Student: How does a small helical binder grip a site made mostly of greasy side chains, with only a few charges and backbone groups to pair with?

Tutor: It has to cover that surface snugly without crowding it or stranding polar groups. Our target is a plant non-specific lipid-transfer protein, and the binder has 74 residues. Every structure and binding effect we discuss is inferred by computation rather than observed.

Student: The target reads: MAVTKLALVGSMMACMMITCSYGESTLTCEQVTVWLLPCIPYGIFGGNVSSLCCQGVYSLNAAYKNGDDRRGACQCIKDRAALIPGIDYNYVNEVPEKCGTKCPFKVYPSTNCSAVN

The starting binder reads: GIDKKTLIKVIRALIRIVEKAAEKADNPERIKKILEKIERMIDRLEEKDDDDEEFLLFLLLILLAILEYIIENQ

Predicted starting complex, target first:
């Protein structure tokens, strides 16, 4: 579904898919969202972090190629979390630690994602 | 794309299903309040003639995640 929206932007981009875009960040907010969907119940209710949530976190962390990817993911999570009724940012920020990972940023409504390294 | 009126009808039906499932959940009042917020969001979106498909699909995914949570946590 997000792919069809890229068709409008990418009417000129077919050439780029063939030749130029392979090294660019391909981490999209849709991919971040899909990976982190299983984490939403923890972000609202707390409790236990599911294995599917943690696998999404691992997949996201493995997808980072550079700081721009981390900044983009930060902004995506910030924007999407703001849309989730009942979201608790403390629960959101607990997920990486409970999955046994280190998270380089905390996400709050006030977070400046462009400052993430 | 999916017709907006149809998507809203599906989301409203799912809200009723989640409400029913929530009666046996550990935190039924919290879930009910969340569903009420989603329903208010749907009501506001229905009043507008905007292209809201992506956001409505995201609300649908949130509802499915809550339903899965309820089922798995009896």

How do they meet?

Tutor: The binder's helix 2 lies along the target's I44, F45 and loop residues P85 and G86. Helix 3 covers the target's T33, L37, P41, F45, L83 and I84, and its E54 forms a salt bridge with the target's R80. Each design is compared with the incumbent, the best so far.

Student: Is the binder worse after the loop mutation D51Q?

Tutor: No, it is predicted to bind about the same. Neither side chain keeps a steady contact with the target, so removing this charge seems to matter little. The starting design remains the incumbent.

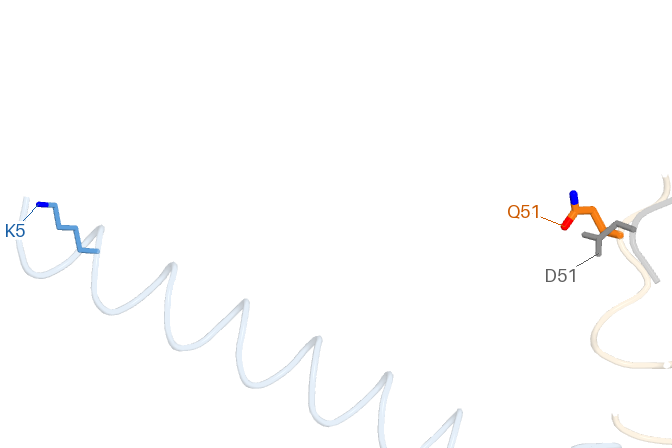
D51Q near the target's K5, with the old side chain gray, the new one orange and target residues blue. These views use one predicted model apiece and draw its polar contacts as dashes; the description keeps to bonds found in a majority of the models.

Student: Is R30I, in helix 2, an improvement?

Tutor: No, it's a predicted step backward. Arginine rests against the target's I44 and hydrogen-bonds to the backbone of I44 and G86. The shorter, branched isoleucine reaches only F45, and the binder's I34 also loses the target's G86.

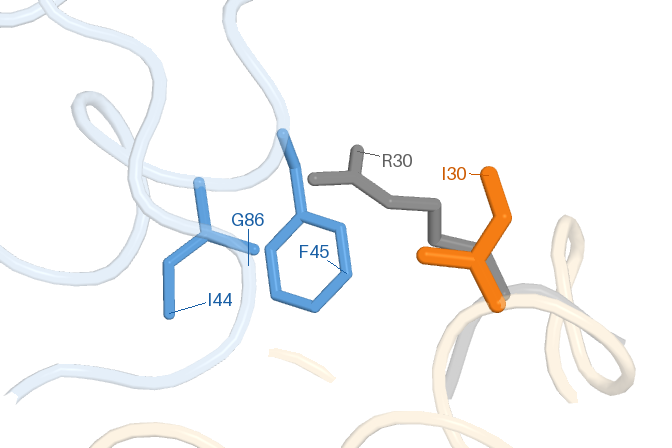
R30I with the target's I44, F45 and G86.

Student: What would you expect from I66F, in helix 3?

Tutor: Expect much weaker binding. Isoleucine touches the target's F45, while the ring meets P41 and I44 instead. The binder's I62 and A65 lose their holds on the target's I84 and P41, suggesting that the extra bulk disturbs the helix's seating.

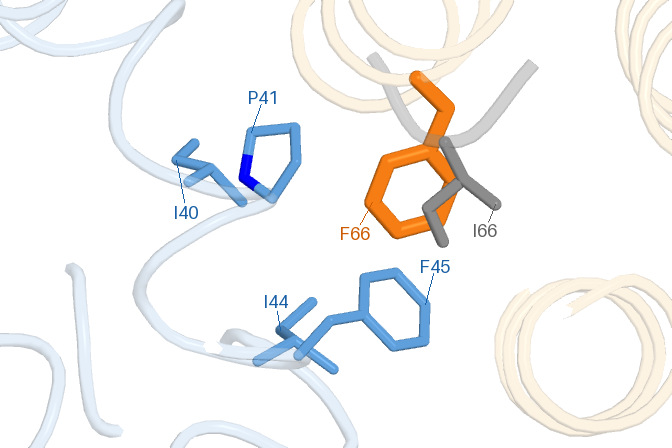
I66F with the target's I40, P41, I44 and F45.

Student: Is N27Y, in a binder loop, likely to be harmful?

Tutor: Yes, likely harmful. Asparagine sits against the target's F45, whereas tyrosine finds no steady partner. Placing one aromatic ring near another doesn't guarantee that they meet.

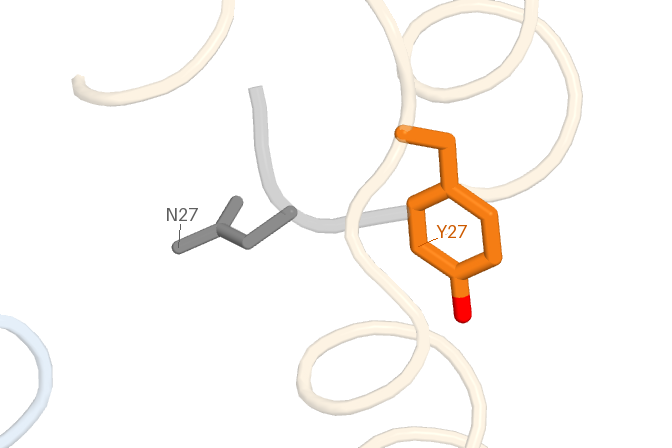
N27Y, with the old binder overlaid on the new pose and no target residue close enough to draw.

Student: Is the binder worse after I34V+L61I?

Tutor: Yes, it is predicted to bind worse. In helix 2, I34 spans the target's F45, P85 and G86, but valine keeps only P85. In helix 3, either residue at 61 touches the target's L37. The binder's N27 and R30 also lose some packing. Thinner coverage is a plausible cause, though neither mutation is isolated.

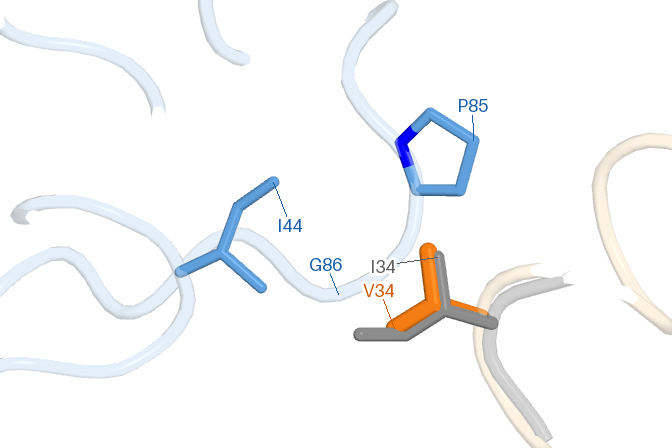
I34V with the target's I44, P85 and G86, the old binder overlaid on the new pose.

Student: Does R30L+I31Q improve on the incumbent?

Tutor: No, it's a large predicted step backward. Leucine trades arginine's backbone hydrogen bonds and I44 contact for the target's F45. Glutamine gives up I31's contact with that ring, the binder settles differently, and its N27 and I66 lose F45 too. The blame can't be divided between the mutations.

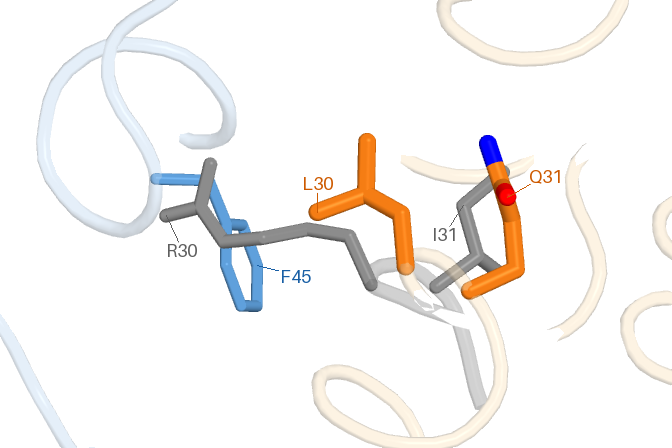
R30L+I31Q with the target's F45, the old binder overlaid on the new pose.

Student: What should I expect from L61G, in helix 3?

Tutor: Expect stronger binding, probably. Leucine lies against the target's L37, which glycine hardly grazes, but the binder's F58 now reaches it. Glycine usually destabilizes helices, and the binder's I34, I62 and I66 each lose a contact, so the gain is only partly explained. Perhaps the vacated space lets F58 sit better. This becomes the incumbent.

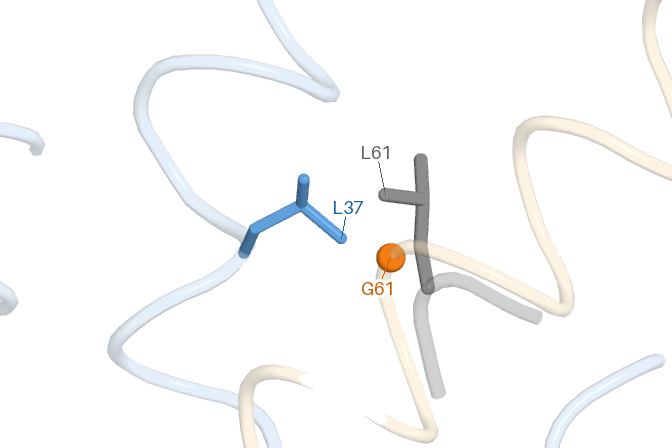
L61G with the target's L37.

Student: Is A65L, one turn along, likely to hurt?

Tutor: Yes, likely very harmful. Alanine touches the target's P41, and leucine adds I40. The contacts lost with L61G return, but the binder's F58 loses the target's L37 and R80, and N27 loses F45. A branched side chain here may lever F58 out of place.

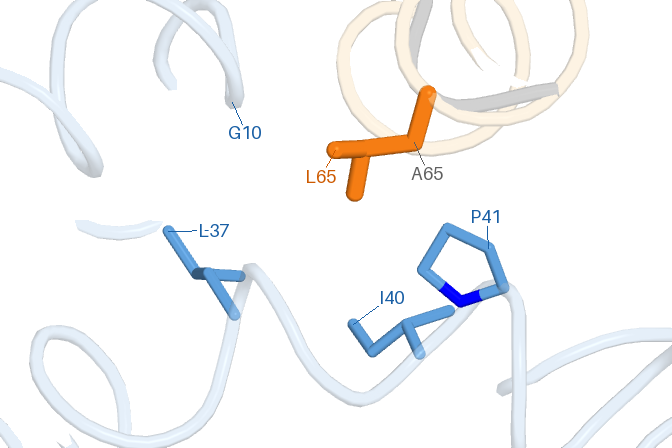
A65L with the target's L37, I40 and P41, the old binder overlaid on the new pose.

Student: Is the binder worse after N27L+E72L?

Tutor: Yes, far worse in the prediction. Leucine at 27 loses asparagine's contact with the target's F45, while position 72, in helix 3, has no steady contact either way. Both mutations add grease without covering any of the target, and either could be responsible.

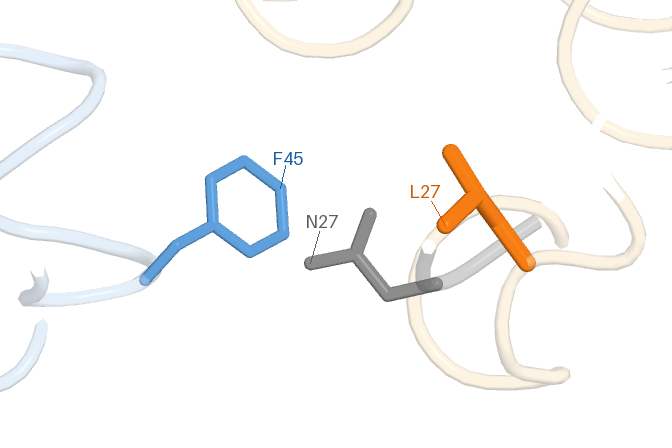
N27L with the target's F45.

Student: Is N27I an improvement?

Tutor: No, it's a large predicted step backward. Isoleucine touches the target's F45 just as asparagine does, so the contacts don't explain it. The binder's loop may prefer a polar residue, or dislike branching so near its backbone.

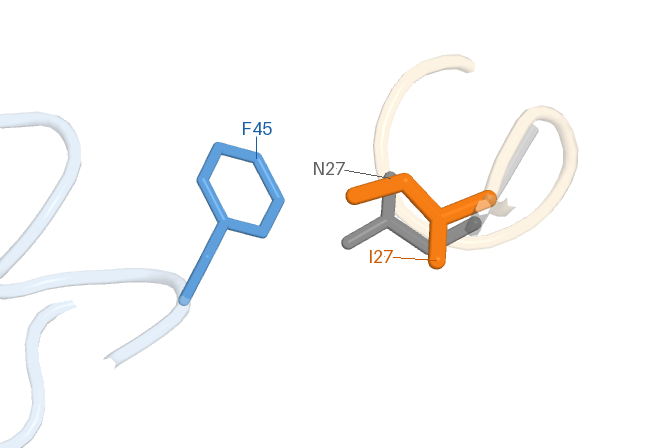
N27I with the target's F45.

Student: What would you expect from A65Q?

Tutor: Expect stronger binding, probably. Glutamine keeps alanine's contact with the target's P41 and extends to L37, while the binder's I62 regains the target's I84. Unlike leucine, it has a slender, flexible stem, which may lie along the surface without wedging it away. The incumbent now carries L61G+A65Q.

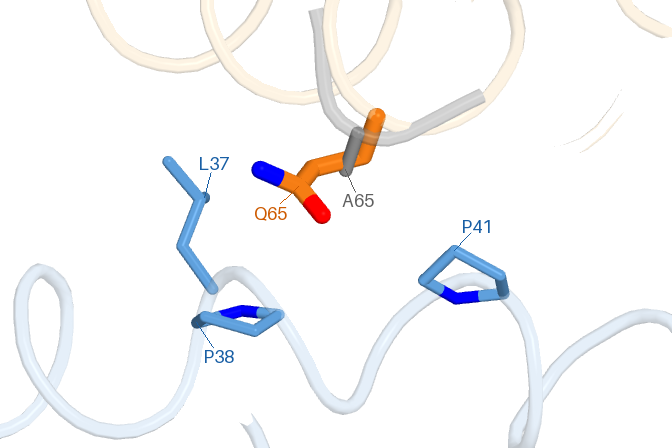
A65Q with the target's L37, P38 and P41.

Student: Is N27H likely to be harmful?

Tutor: No, likely neutral, so the incumbent stays. Histidine preserves the contact with the target's F45. Like asparagine, it is compact and polar, which may set it apart from tyrosine, leucine and isoleucine.

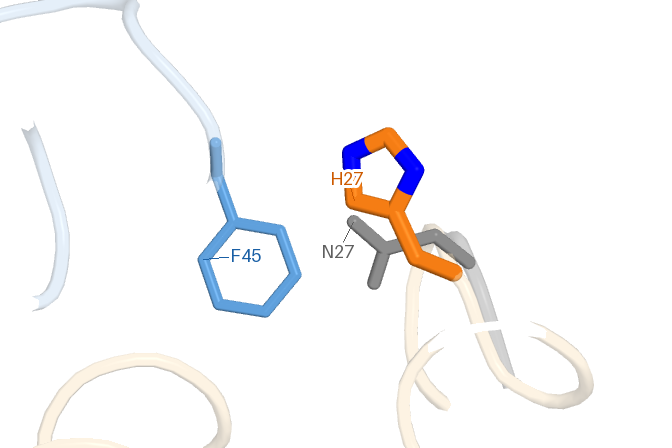
N27H with the target's F45.

Student: Is the binder worse after E47K, in helix 2?

Tutor: No, its predicted binding is about the same. Neither residue steadily engages the target, which probably explains why even a charge reversal goes unnoticed. It isn't kept.

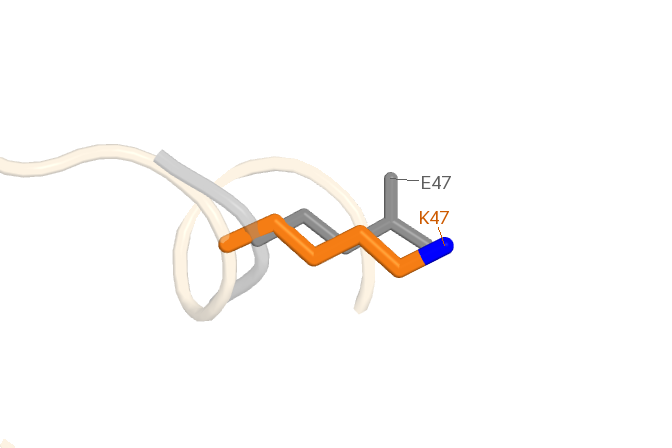
E47K, with no target residue close enough to draw.

Student: Is R30M an improvement?

Tutor: No, it's predicted to be on par, and arginine stays. Methionine loses both backbone hydrogen bonds but keeps the target's I44 and adds F45. Those bonds therefore look replaceable, provided the side chain is long and flexible enough to reach I44, which isoleucine and leucine miss.

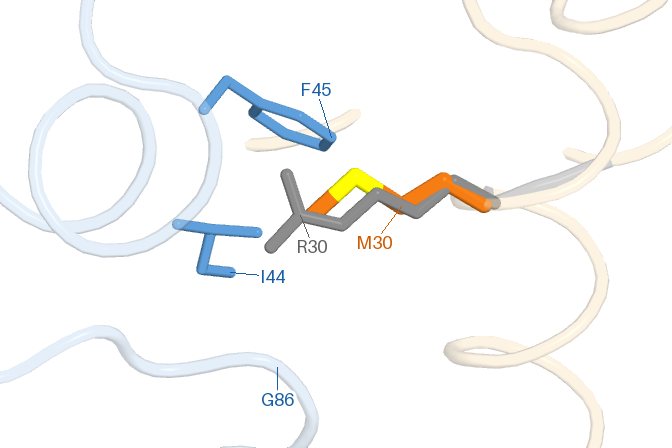
R30M with the target's I44, F45 and G86.

Student: What would you expect from Y69L, in helix 3?

Tutor: Expect weaker binding, likely. Both residues touch the target's P41 and F45, and the binder's F58 and I62 even gain the target's I40. The contacts alone don't account for the loss, but a flat ring may cover proline and phenylalanine better than leucine can.

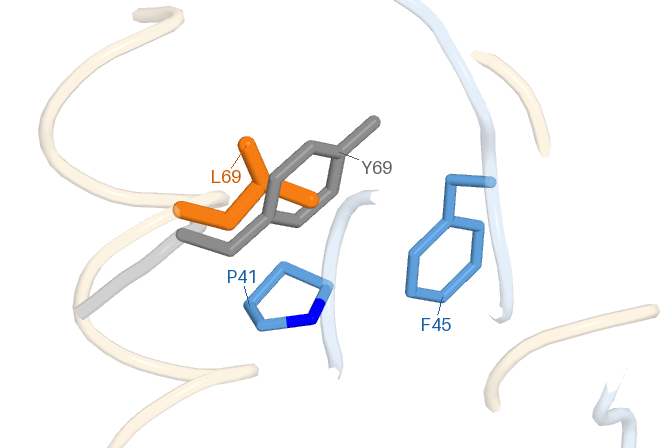
Y69L with the target's P41 and F45.

Student: Is I34R+E68D likely to be harmful?

Tutor: Yes, likely very harmful. The model gives no reliable placement for this binder, so the new contacts are unknown. In the incumbent, I34 lies against the target's F45 and P85, while E68 in helix 3 has no steady partner. Forcing a charge into that greasy spot is the natural suspect, but E68D may contribute.

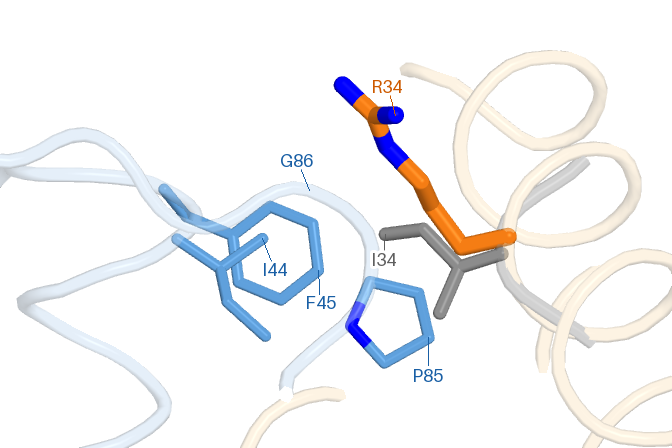
I34R overlaid on the earlier design's pose, with the target's I44, F45, P85 and G86.

Student: Is the binder worse after I62L, in helix 3?

Tutor: No, it is predicted to bind about the same. Leucine keeps isoleucine's contact with the target's I84 and adds I40. Touching more residues brings no clear benefit here, and the incumbent stands.

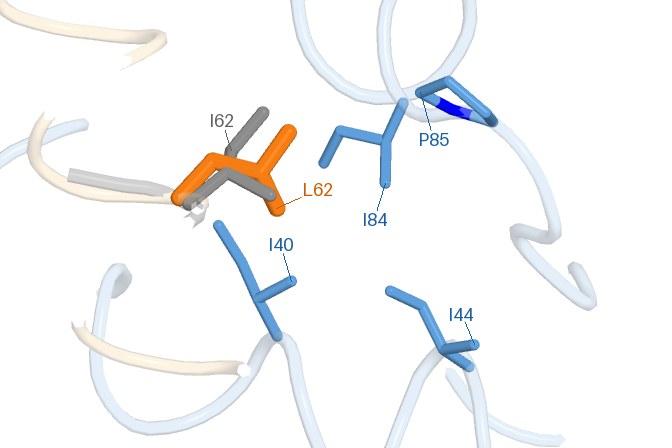
I62L with the target's I40, I44, I84 and P85.

Student: Is F55V+I62Q, both in helix 3, an improvement?

Tutor: Yes, a predicted improvement, and both join the incumbent. Valine keeps phenylalanine's contact with the target's L83. Glutamine touches I40 and I84, as leucine does, and also hydrogen-bonds to L83's backbone. The binder's M41 moves from the target's P85 to L83, F58 gains I40, and I66 gains I44. A satisfied amide amid the grease could explain the gain, but so could the smaller residue at 55.

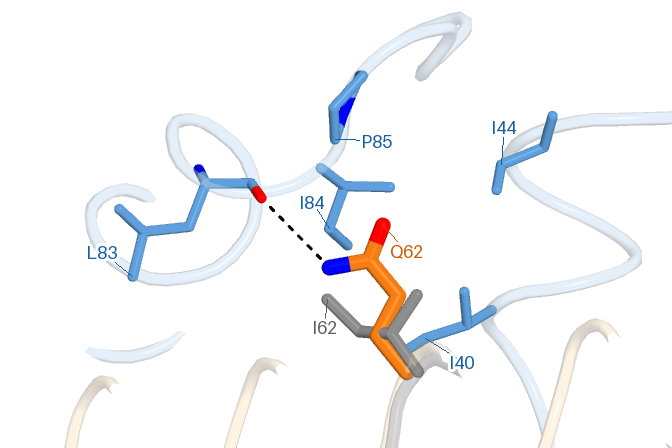
I62Q with the target's I40, I44, L83, I84 and P85.

Student: What would you expect from R30K?

Tutor: Expect roughly unchanged binding, so arginine stays. Lysine keeps the hydrogen bond to the target's I44 backbone, loses the one to G86, and leans on F45 instead of I44. Again, a long, flexible side chain that engages I44 somehow seems sufficient.

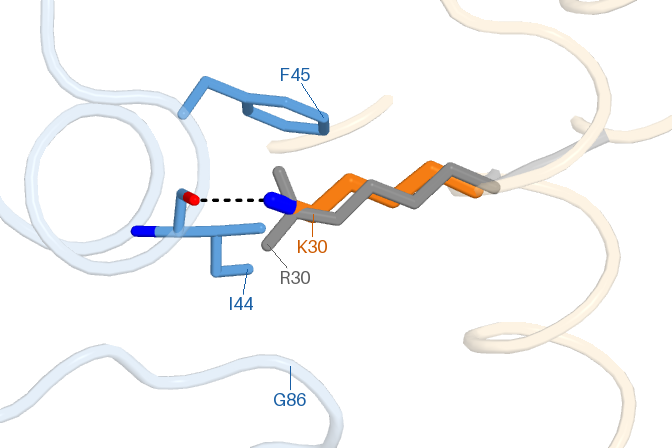
R30K with the target's I44, F45 and G86.

Student: Which design is best overall?

Tutor: The one carrying F55V+L61G+I62Q+A65Q, all in helix 3. It is predicted to bind far better than the start, with a confidently modelled interface.

Its sequence is: GIDKKTLIKVIRALIRIVEKAAEKADNPERIKKILEKIERMIDRLEEKDDDDEEVLLFLLGQLLQILEYIIENQ

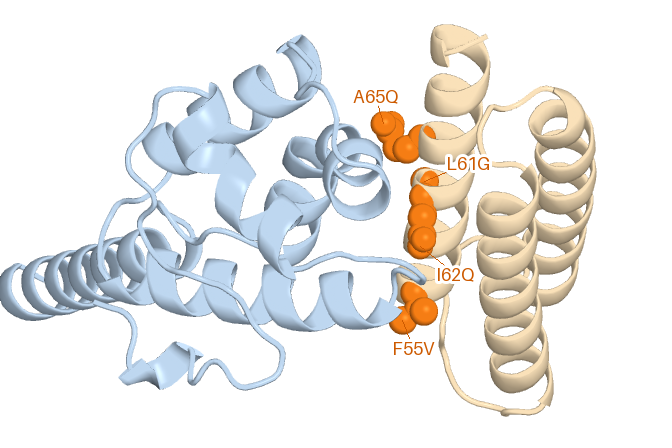
The final complex, with the target pale blue, the binder pale orange and side chains that differ from the start as orange spheres.

Student: So what does this target want from a binder?

Tutor: The predictions favor a hydrophobic face with well-placed polar side chains. The binder's F58 makes the broadest contact, spanning the target's T33, L37, I40, R80, L83 and I84, while E54 pairs with R80, though neither is varied here. Around them, the favored arrangement has valine at 55, room at 61, glutamine at 62 reaching the target's L83 backbone, and glutamine at 65 across L37 and P41.

Near the target's I44, F45 and P85, the predictions favor a compact polar residue at binder position 27, a long flexible one at 30, and an aromatic ring at 69. They support keeping isoleucine at 66, and at 31 and 34 too, though those two change only in paired mutations. They disfavor branched hydrophobes at 27, 30 and 65, large rings at 27 and 66, and probably a charge at 34.